# Side-chain replacements in a nanobody against a Phnomibacter sigma factor sensor

The target was the sensor of ECF-type sigma factor from Phnomibacter, possibly a single domain of it.

Target sequence: MKKILLFVWMLGLGFVAQAQDKKEDALEALRIAFISKQLELTPAEAEKFWPVYNKYQGDLRRMMQEHRDKKGSELDWEEKLLNMRKQYKPEFTKCISEQKFDRLIRAERTWGDMLRKELQRRREAGERPGMGRPPMVRPRQ

Starting nanobody, numbered sequentially rather than by an antibody scheme: DVQLVESGGGLVQPGGSLRLSCAASESISELTFLAWYRQGPGEQRELVAVILNEEVAVYADSVKGRFTISRDNAKNMVYLLMSNLRPEDTAVYYCNRFLSEPWGQGTQVTVSS

The two are predicted to dock like this:
Amino acid sequence: MKKILLFVWMLGLGFVAQAQDKKEDALEALRIAFISKQLELTPAEAEKFWPVYNKYQGDLRRMMQEHRDKKGSELDWEEKLLNMRKQYKPEFTKCISEQKFDRLIRAERTWGDMLRKELQRRREAGERPGMGRPPMVRPRQ
Amino acid sequence: DVQLVESGGGLVQPGGSLRLSCAASESISELTFLAWYRQGPGEQRELVAVILNEEVAVYADSVKGRFTISRDNAKNMVYLLMSNLRPEDTAVYYCNRFLSEPWGQGTQVTVSS
């Protein structure tokens, strides 16, 4: 399991960029811990799983940004997400079982739901947003 | 809005243990992310631990293996069990929802050699 890294190298621009990096680092660490717990990854599985997952997440983030930029439809997003997951399934099943891959899909959905619920609750209370949107859940952000 | 009030700080010797408590004004069962932060003298406030539910938590590297965050939704309490305390753990400790403002008064922990 990856540890929380609470530092960012300063580039002379100031503390605002450092503060945002720390928030993203902590939220990412929470998601990683949640996924690891849900999949019950062994150390051997984890060693091979996380490089694949990080690549998958990078591709997903790029796809989501492009979809938002093109103002694509919700149905188009669902198709793209399904195709991405199907494309990655063989890479994941080389290091985790198909059952654990199904757990991954469920864990990602659950994470997105929890984050969305928390963000909605904060908006209803009039708080400033302190958390980002989940990268995998919303087709149109 | 939910108010979170910290307690249980004090003076402790290096190697000692201390349990911090955080009482919520409302039910915490609907709050997804609960956290402990700390701020040492002249330092920026830093995340110590975050708990998602009763089973999933993450810790700063500096406290991993020594501190345990927990939550008791039935009692509306969040806890931080600190073991093997060191002088560098001296700080004001704050309980809050993760990435939320405003901050409470905190509770002072002093580890004196």

All structures and binding effects were computed, not measured, and may be mistaken.

## The CDR2 and CDR3 contacts near target L30

Step 1 combined V58→I and F98→Y in the binder. V58 had rested against target A29 and L30, while F98 had touched target A26, L27, L30 and M131 and made a backbone hydrogen bond to R122. With both replacements in place, predicted binding was stronger than for the starting design, and this variant became the baseline.

I58 additionally reached target A26. Y98 kept the contacts with target A26, L27 and R122, lost L30 and M131, and hydrogen-bonded to the backbone of K23. The extra methylene or the new hydroxyl may have helped, but neither was tested alone.

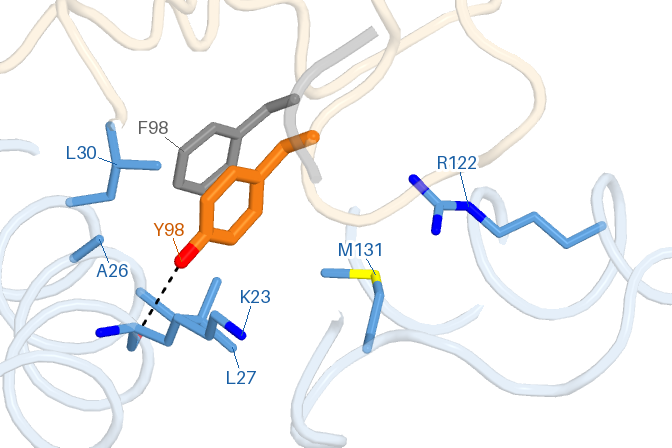
F98→Y, with the old side chain gray, the new one orange, and target K23, A26, L27, L30, R122 and M131 blue. Dashes in these pictures mark polar contacts in a single prediction; a bond that most other predictions lack is treated as absent in the text.

## CDR1, CDR3 and the charged target surface

Step 2 introduced L31→Y, N53→S and R97→F. L31 had grazed target E118 and R121, N53 had lacked a stable partner, and R97 had formed a salt bridge with target E127 near the like-charged R121 and R122. Relative to the baseline, predicted binding deteriorated.

The binder shifted, with Y31 against target K117 and F97 against target R121. Bulk at position 31 or the lost salt bridge may have outweighed any relief of charge repulsion.

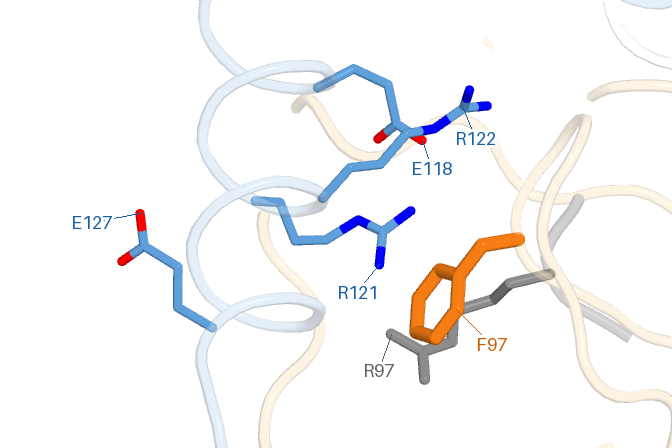
R97→F beside target E118, R121, R122 and E127.

Step 3 paired E30→V with L99→V. Binder E30 had formed a salt bridge with target K117, and L99 had touched target K23 and M131, with a backbone hydrogen bond to R122. Computed affinity showed no real departure from the baseline, which was retained.

V30 traded the salt bridge for a backbone hydrogen bond to target R121, and V99 exchanged target M131 for G130. These gains and losses may have roughly cancelled.

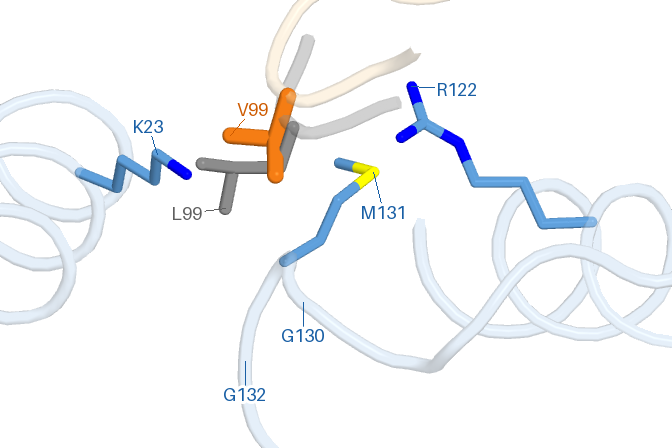
L99→V among target K23, R122, G130 and M131.

Step 4 made L31→Y and R97→Y, revisiting the leucine that skimmed target E118 and R121 and the arginine paired with target E127. The variant's predicted affinity came out behind the baseline.

In a shifted pose, Y31 only brushed target E118, and Y97 found no lasting partner. Steps 2 and 4 both enlarged position 31 and removed R97, so they could not distinguish these possible causes.

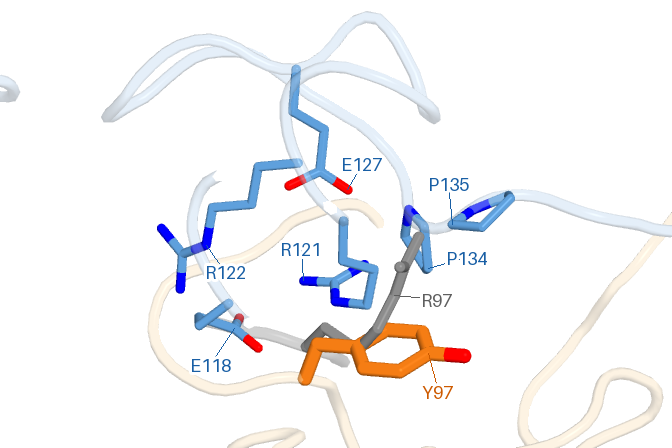
R97→Y with target E118, R121, R122 and E127.

## CDR1 and CDR2 around target W111 and M114

Step 5 combined T32→V and L52→Y. T32 had contacted target M114 and made a backbone hydrogen bond to E118, while L52 had lain against target F34, W111 and M114. With these replacements in place, modelled binding was about the same as for the baseline, and neither was kept.

Although the pose moved, Y52 met the same partners, and V32 touched target M114 and E118 without the hydrogen bond. The larger ring apparently added little to what leucine supplied.

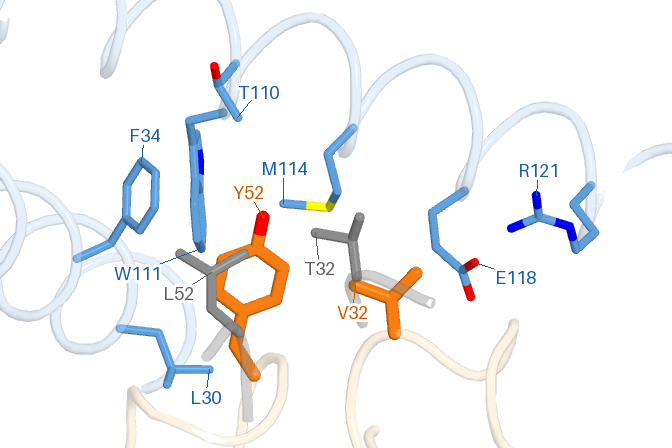
L52→Y and T32→V near target F34, W111, M114 and E118.

Step 6 introduced L31→S and F33→W in CDR1. L31 had made only glancing contact with target E118 and R121, whereas F33 had sat among target L27, L30, W111, L115, E118 and M131. Predicted binding improved, and the variant became the baseline.

The pose shifted, and S31 lightly touched target K117 and E118. W33 gained target M114 in place of M131 and formed a backbone hydrogen bond to E118. The indole plausibly filled this largely nonpolar patch more fully, although the smaller residue at 31 may also have contributed.

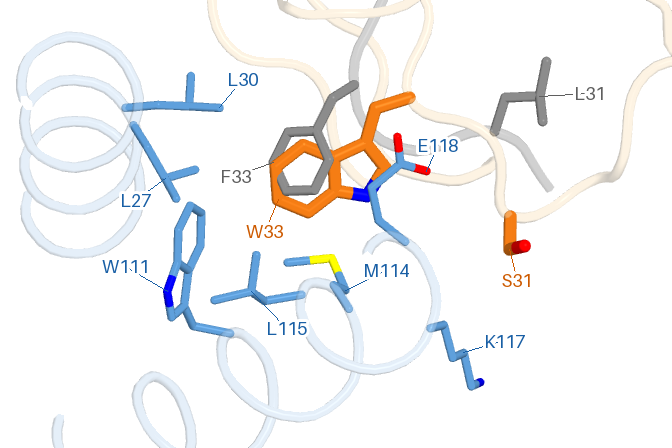
F33→W and L31→S with target L27, L30, W111, M114, L115, K117 and E118.

Step 7 comprised T32→A, N53→G and E55→N. T32 now lay against target R121, N53 grazed target M114, and E55 had no persistent contact. Computed affinity showed an improvement over the baseline, and all three replacements were carried forward.

A32 still touched target R121, while G53 and N55 had no steady partners. Binder S29 gained target R121 and binder L99 gained target M131, but W33 lost its backbone hydrogen bond. The contacts did not clearly explain the gain, which may have reflected easier seating of the loops.

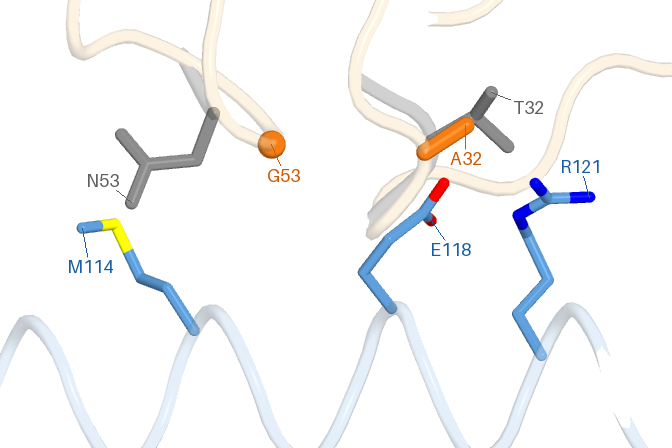
T32→A and N53→G near target M114, E118 and R121.

## The CDR3 and CDR2 flanks

Step 8 paired R97→M with L99→V. R97 had bridged to target E127 close to R121, and L99 had touched target K23, A26 and M131. Set against the baseline, the variant came out behind in predicted affinity.

M97 scarcely reached target R121. V99 kept target K23 and gained a backbone hydrogen bond to R122 but lost A26 and M131, while binder S100 lost its own bond to R122. Thinner CDR3 packing together with the missing salt bridge probably accounted for the decline.

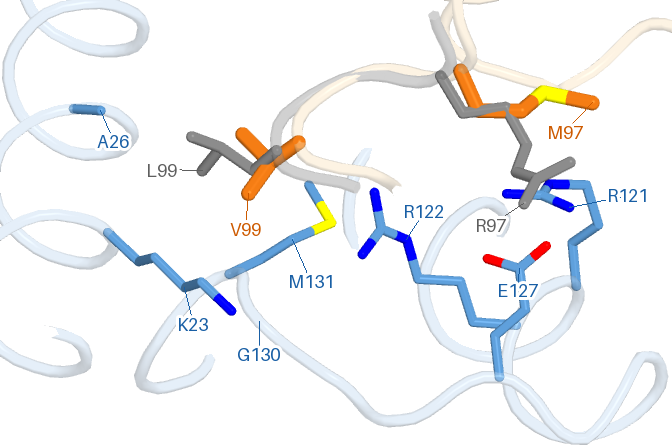
L99→V and R97→M with target K23, A26, R121, R122, E127 and M131.

Step 9 made G53→P and V56→I in CDR2. G53 had lacked a regular partner, and V56 had contacted target F34 and M114. With both in place, expected binding was about the same, and the baseline stood.

P53 reached target M114, and I56 lay against target F34 and K37. These additions may have been offset elsewhere, as binder A32 lost target R121 and binder S100 lost its hydrogen bond.

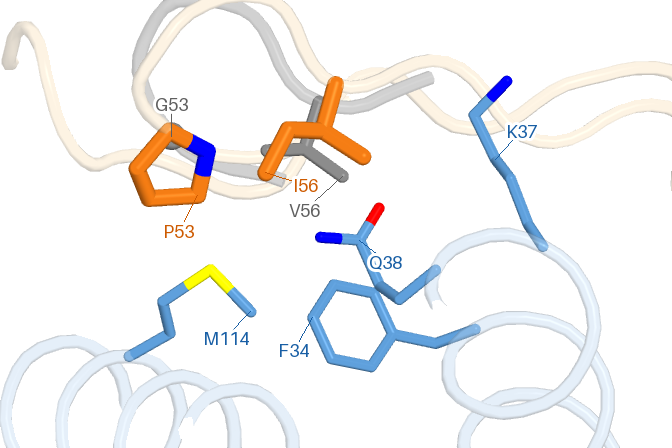
V56→I and G53→P beside target F34, K37, Q38 and M114.

Step 10 combined S29→A, R97→Y and Y98→F. S29 had touched target R121, and R97 had paired with target E127. Y98 had contacted target L30 and M131, hydrogen-bonding to the A26 backbone and, through its own backbone, to R122. Predicted binding remained essentially unchanged, so the baseline was kept.

Binder A29 and Y97 both rested on target R121, while F98 lost the bond to target A26 but added L27. Neither the salt bridge nor the hydroxyl at 98 appeared indispensable, perhaps because new packing compensated.

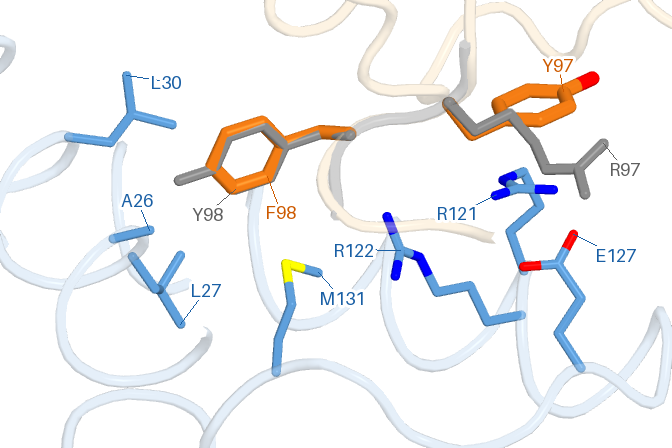
Y98→F and R97→Y among target A26, L27, L30, R121, R122, E127 and M131.

## CDR1 near target K117 and R121, with the other loops

Step 11 introduced S31→Q, L52→Y and R97→N. S31 had touched target K117, L52 had touched target M114, and R97 had bridged to target E127. Computed affinity showed a steep decline from the baseline.

The complex could not be modelled reliably, so no new contacts could be assigned. Because Y52 and the loss of R97 had each been tolerated in other combinations, the longer residue at 31 was a plausible but unproven cause.

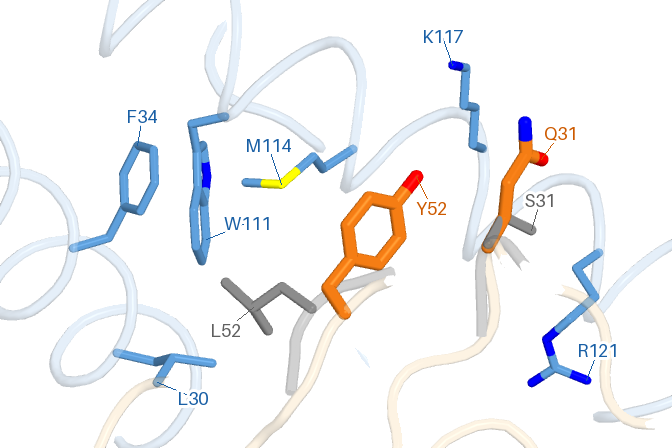
L52→Y and S31→Q laid onto the baseline pose, with target F34, W111, M114, K117 and R121.

Step 12 paired S31→I with N55→G. S31 had lain against target K117, whereas N55 had no stable contact. The variant's predicted affinity came out far behind the baseline.

Neither new residue engaged the target steadily. Despite some gains elsewhere, binder S29 and A32 both lost target R121, and binder Y98 lost target M131. A branched side chain at 31 may have unseated CDR1, though added flexibility from G55 could not be excluded.

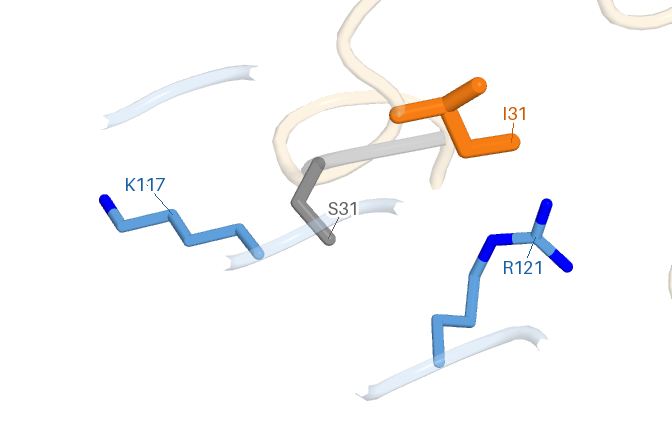
S31→I beside target K117 and R121.

Step 13 comprised S31→H, R97→I and Y98→Q. S31 had contacted target K117, R97 had paired with target E127, and Y98 had engaged target A26, L30, R122 and M131. With these replacements in place, predicted binding was far weaker than for the baseline.

No dependable pose emerged to explain this. Enlarging position 31 and removing an aromatic ring from a nonpolar site were both reasonable suspects, alongside the lost charge.

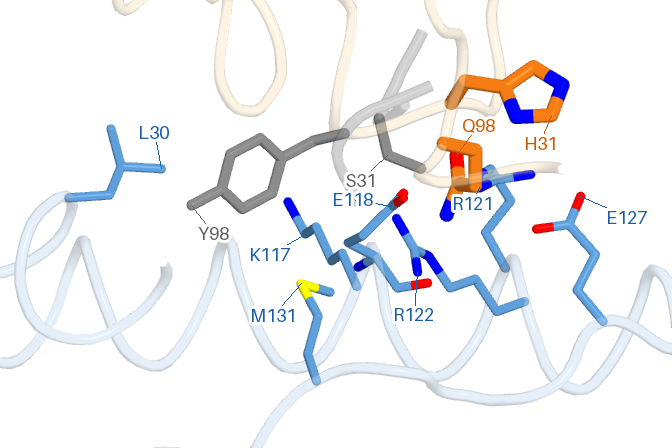
Y98→Q and S31→H laid onto the baseline pose, with target L30, K117, R121, R122 and M131.

Step 14 combined A32→Y, A57→M and L99→V. A32 had touched target R121, A57 had made a backbone hydrogen bond to target K37, and L99 had contacted target K23, A26 and M131. Relative to the baseline, modelled binding deteriorated sharply.

Y32 still met target R121, but M57 only skimmed target K37, and V99 lost target A26 and M131. The pose shifted, and binder V50 and I58 both lost target L30. Bulk at the former alanines may have displaced the binder, a cost that a new salt bridge from R97 to target E118 evidently did not repay.

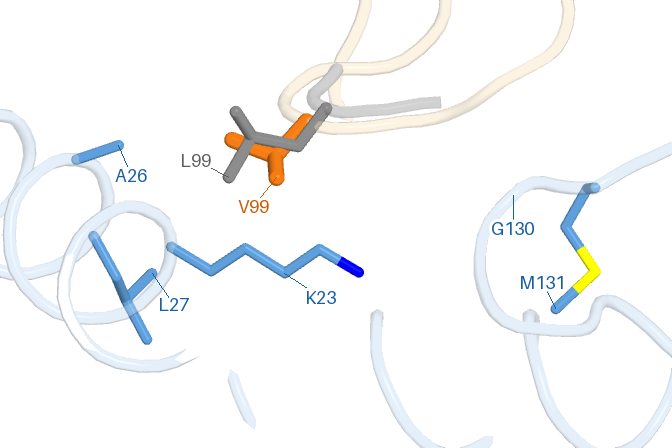
L99→V with target K23, A26, L27, G130 and M131.

Step 15 introduced A32→W, A57→W and Y98→M. The alanines had contacted target R121 and K37, respectively, and Y98 had engaged target A26, L30, R122 and M131. Computed affinity showed a large decline from the baseline.

The binder could not be placed with confidence. Crowding at 32 or 57 would agree with step 14, although losing the ring at 98 may also have mattered.

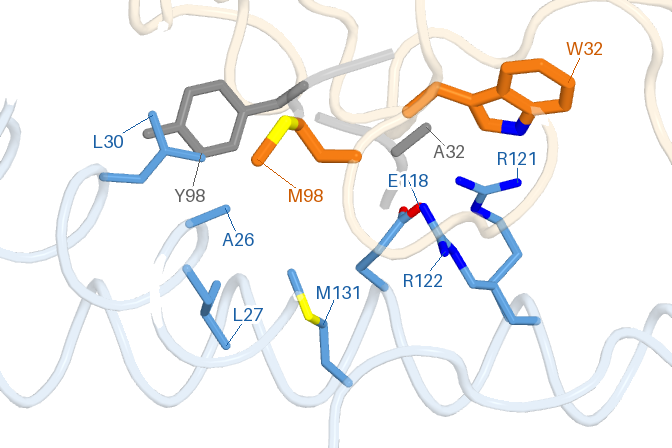
Y98→M and A32→W with target A26, L30, E118, R121, R122 and M131.

## The whole interface

The best design came from step 7 and was predicted to bind far more strongly than the start, with a confidently modelled interface. It carried L31→S, T32→A, F33→W, N53→G, E55→N, V58→I and F98→Y.

Final sequence: DVQLVESGGGLVQPGGSLRLSCAASESISESAWLAWYRQGPGEQRELVAVILGENVAIYADSVKGRFTISRDNAKNMVYLLMSNLRPEDTAVYYCNRYLSEPWGQGTQVTVSS

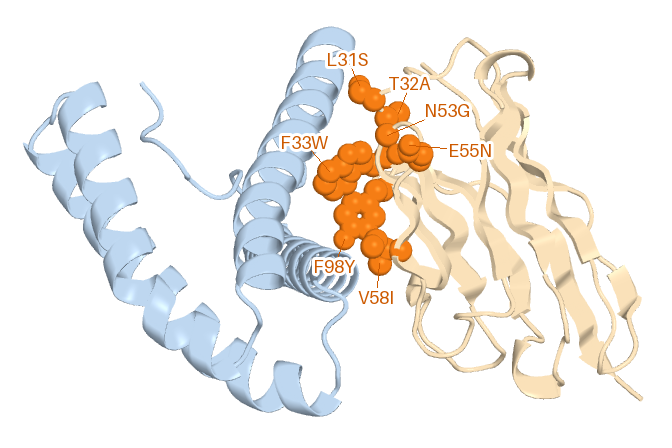
The final complex, with the target pale blue, the binder pale orange and side chains that differ from the start as orange spheres.

The predictions favored a nonpolar core, with binder W33 against target L27, L30, W111, M114 and L115, flanked by aliphatic residues at binder 50, 52, 56 and 58. In CDR3 they favored an aromatic residue at 98, leucine at 99 and arginine at 97 opposite target E127, although Y97 and V99 each appeared in one neutral combination.

Beside target K117, R121 and K37, they favored small residues: serine at binder 31 and alanine at 32 and 57. They argued against larger side chains at 31, aromatics at 32, bulk at 57 and removal of the ring at 98. Because every step changed several residues, these preferences remained inferences from combinations.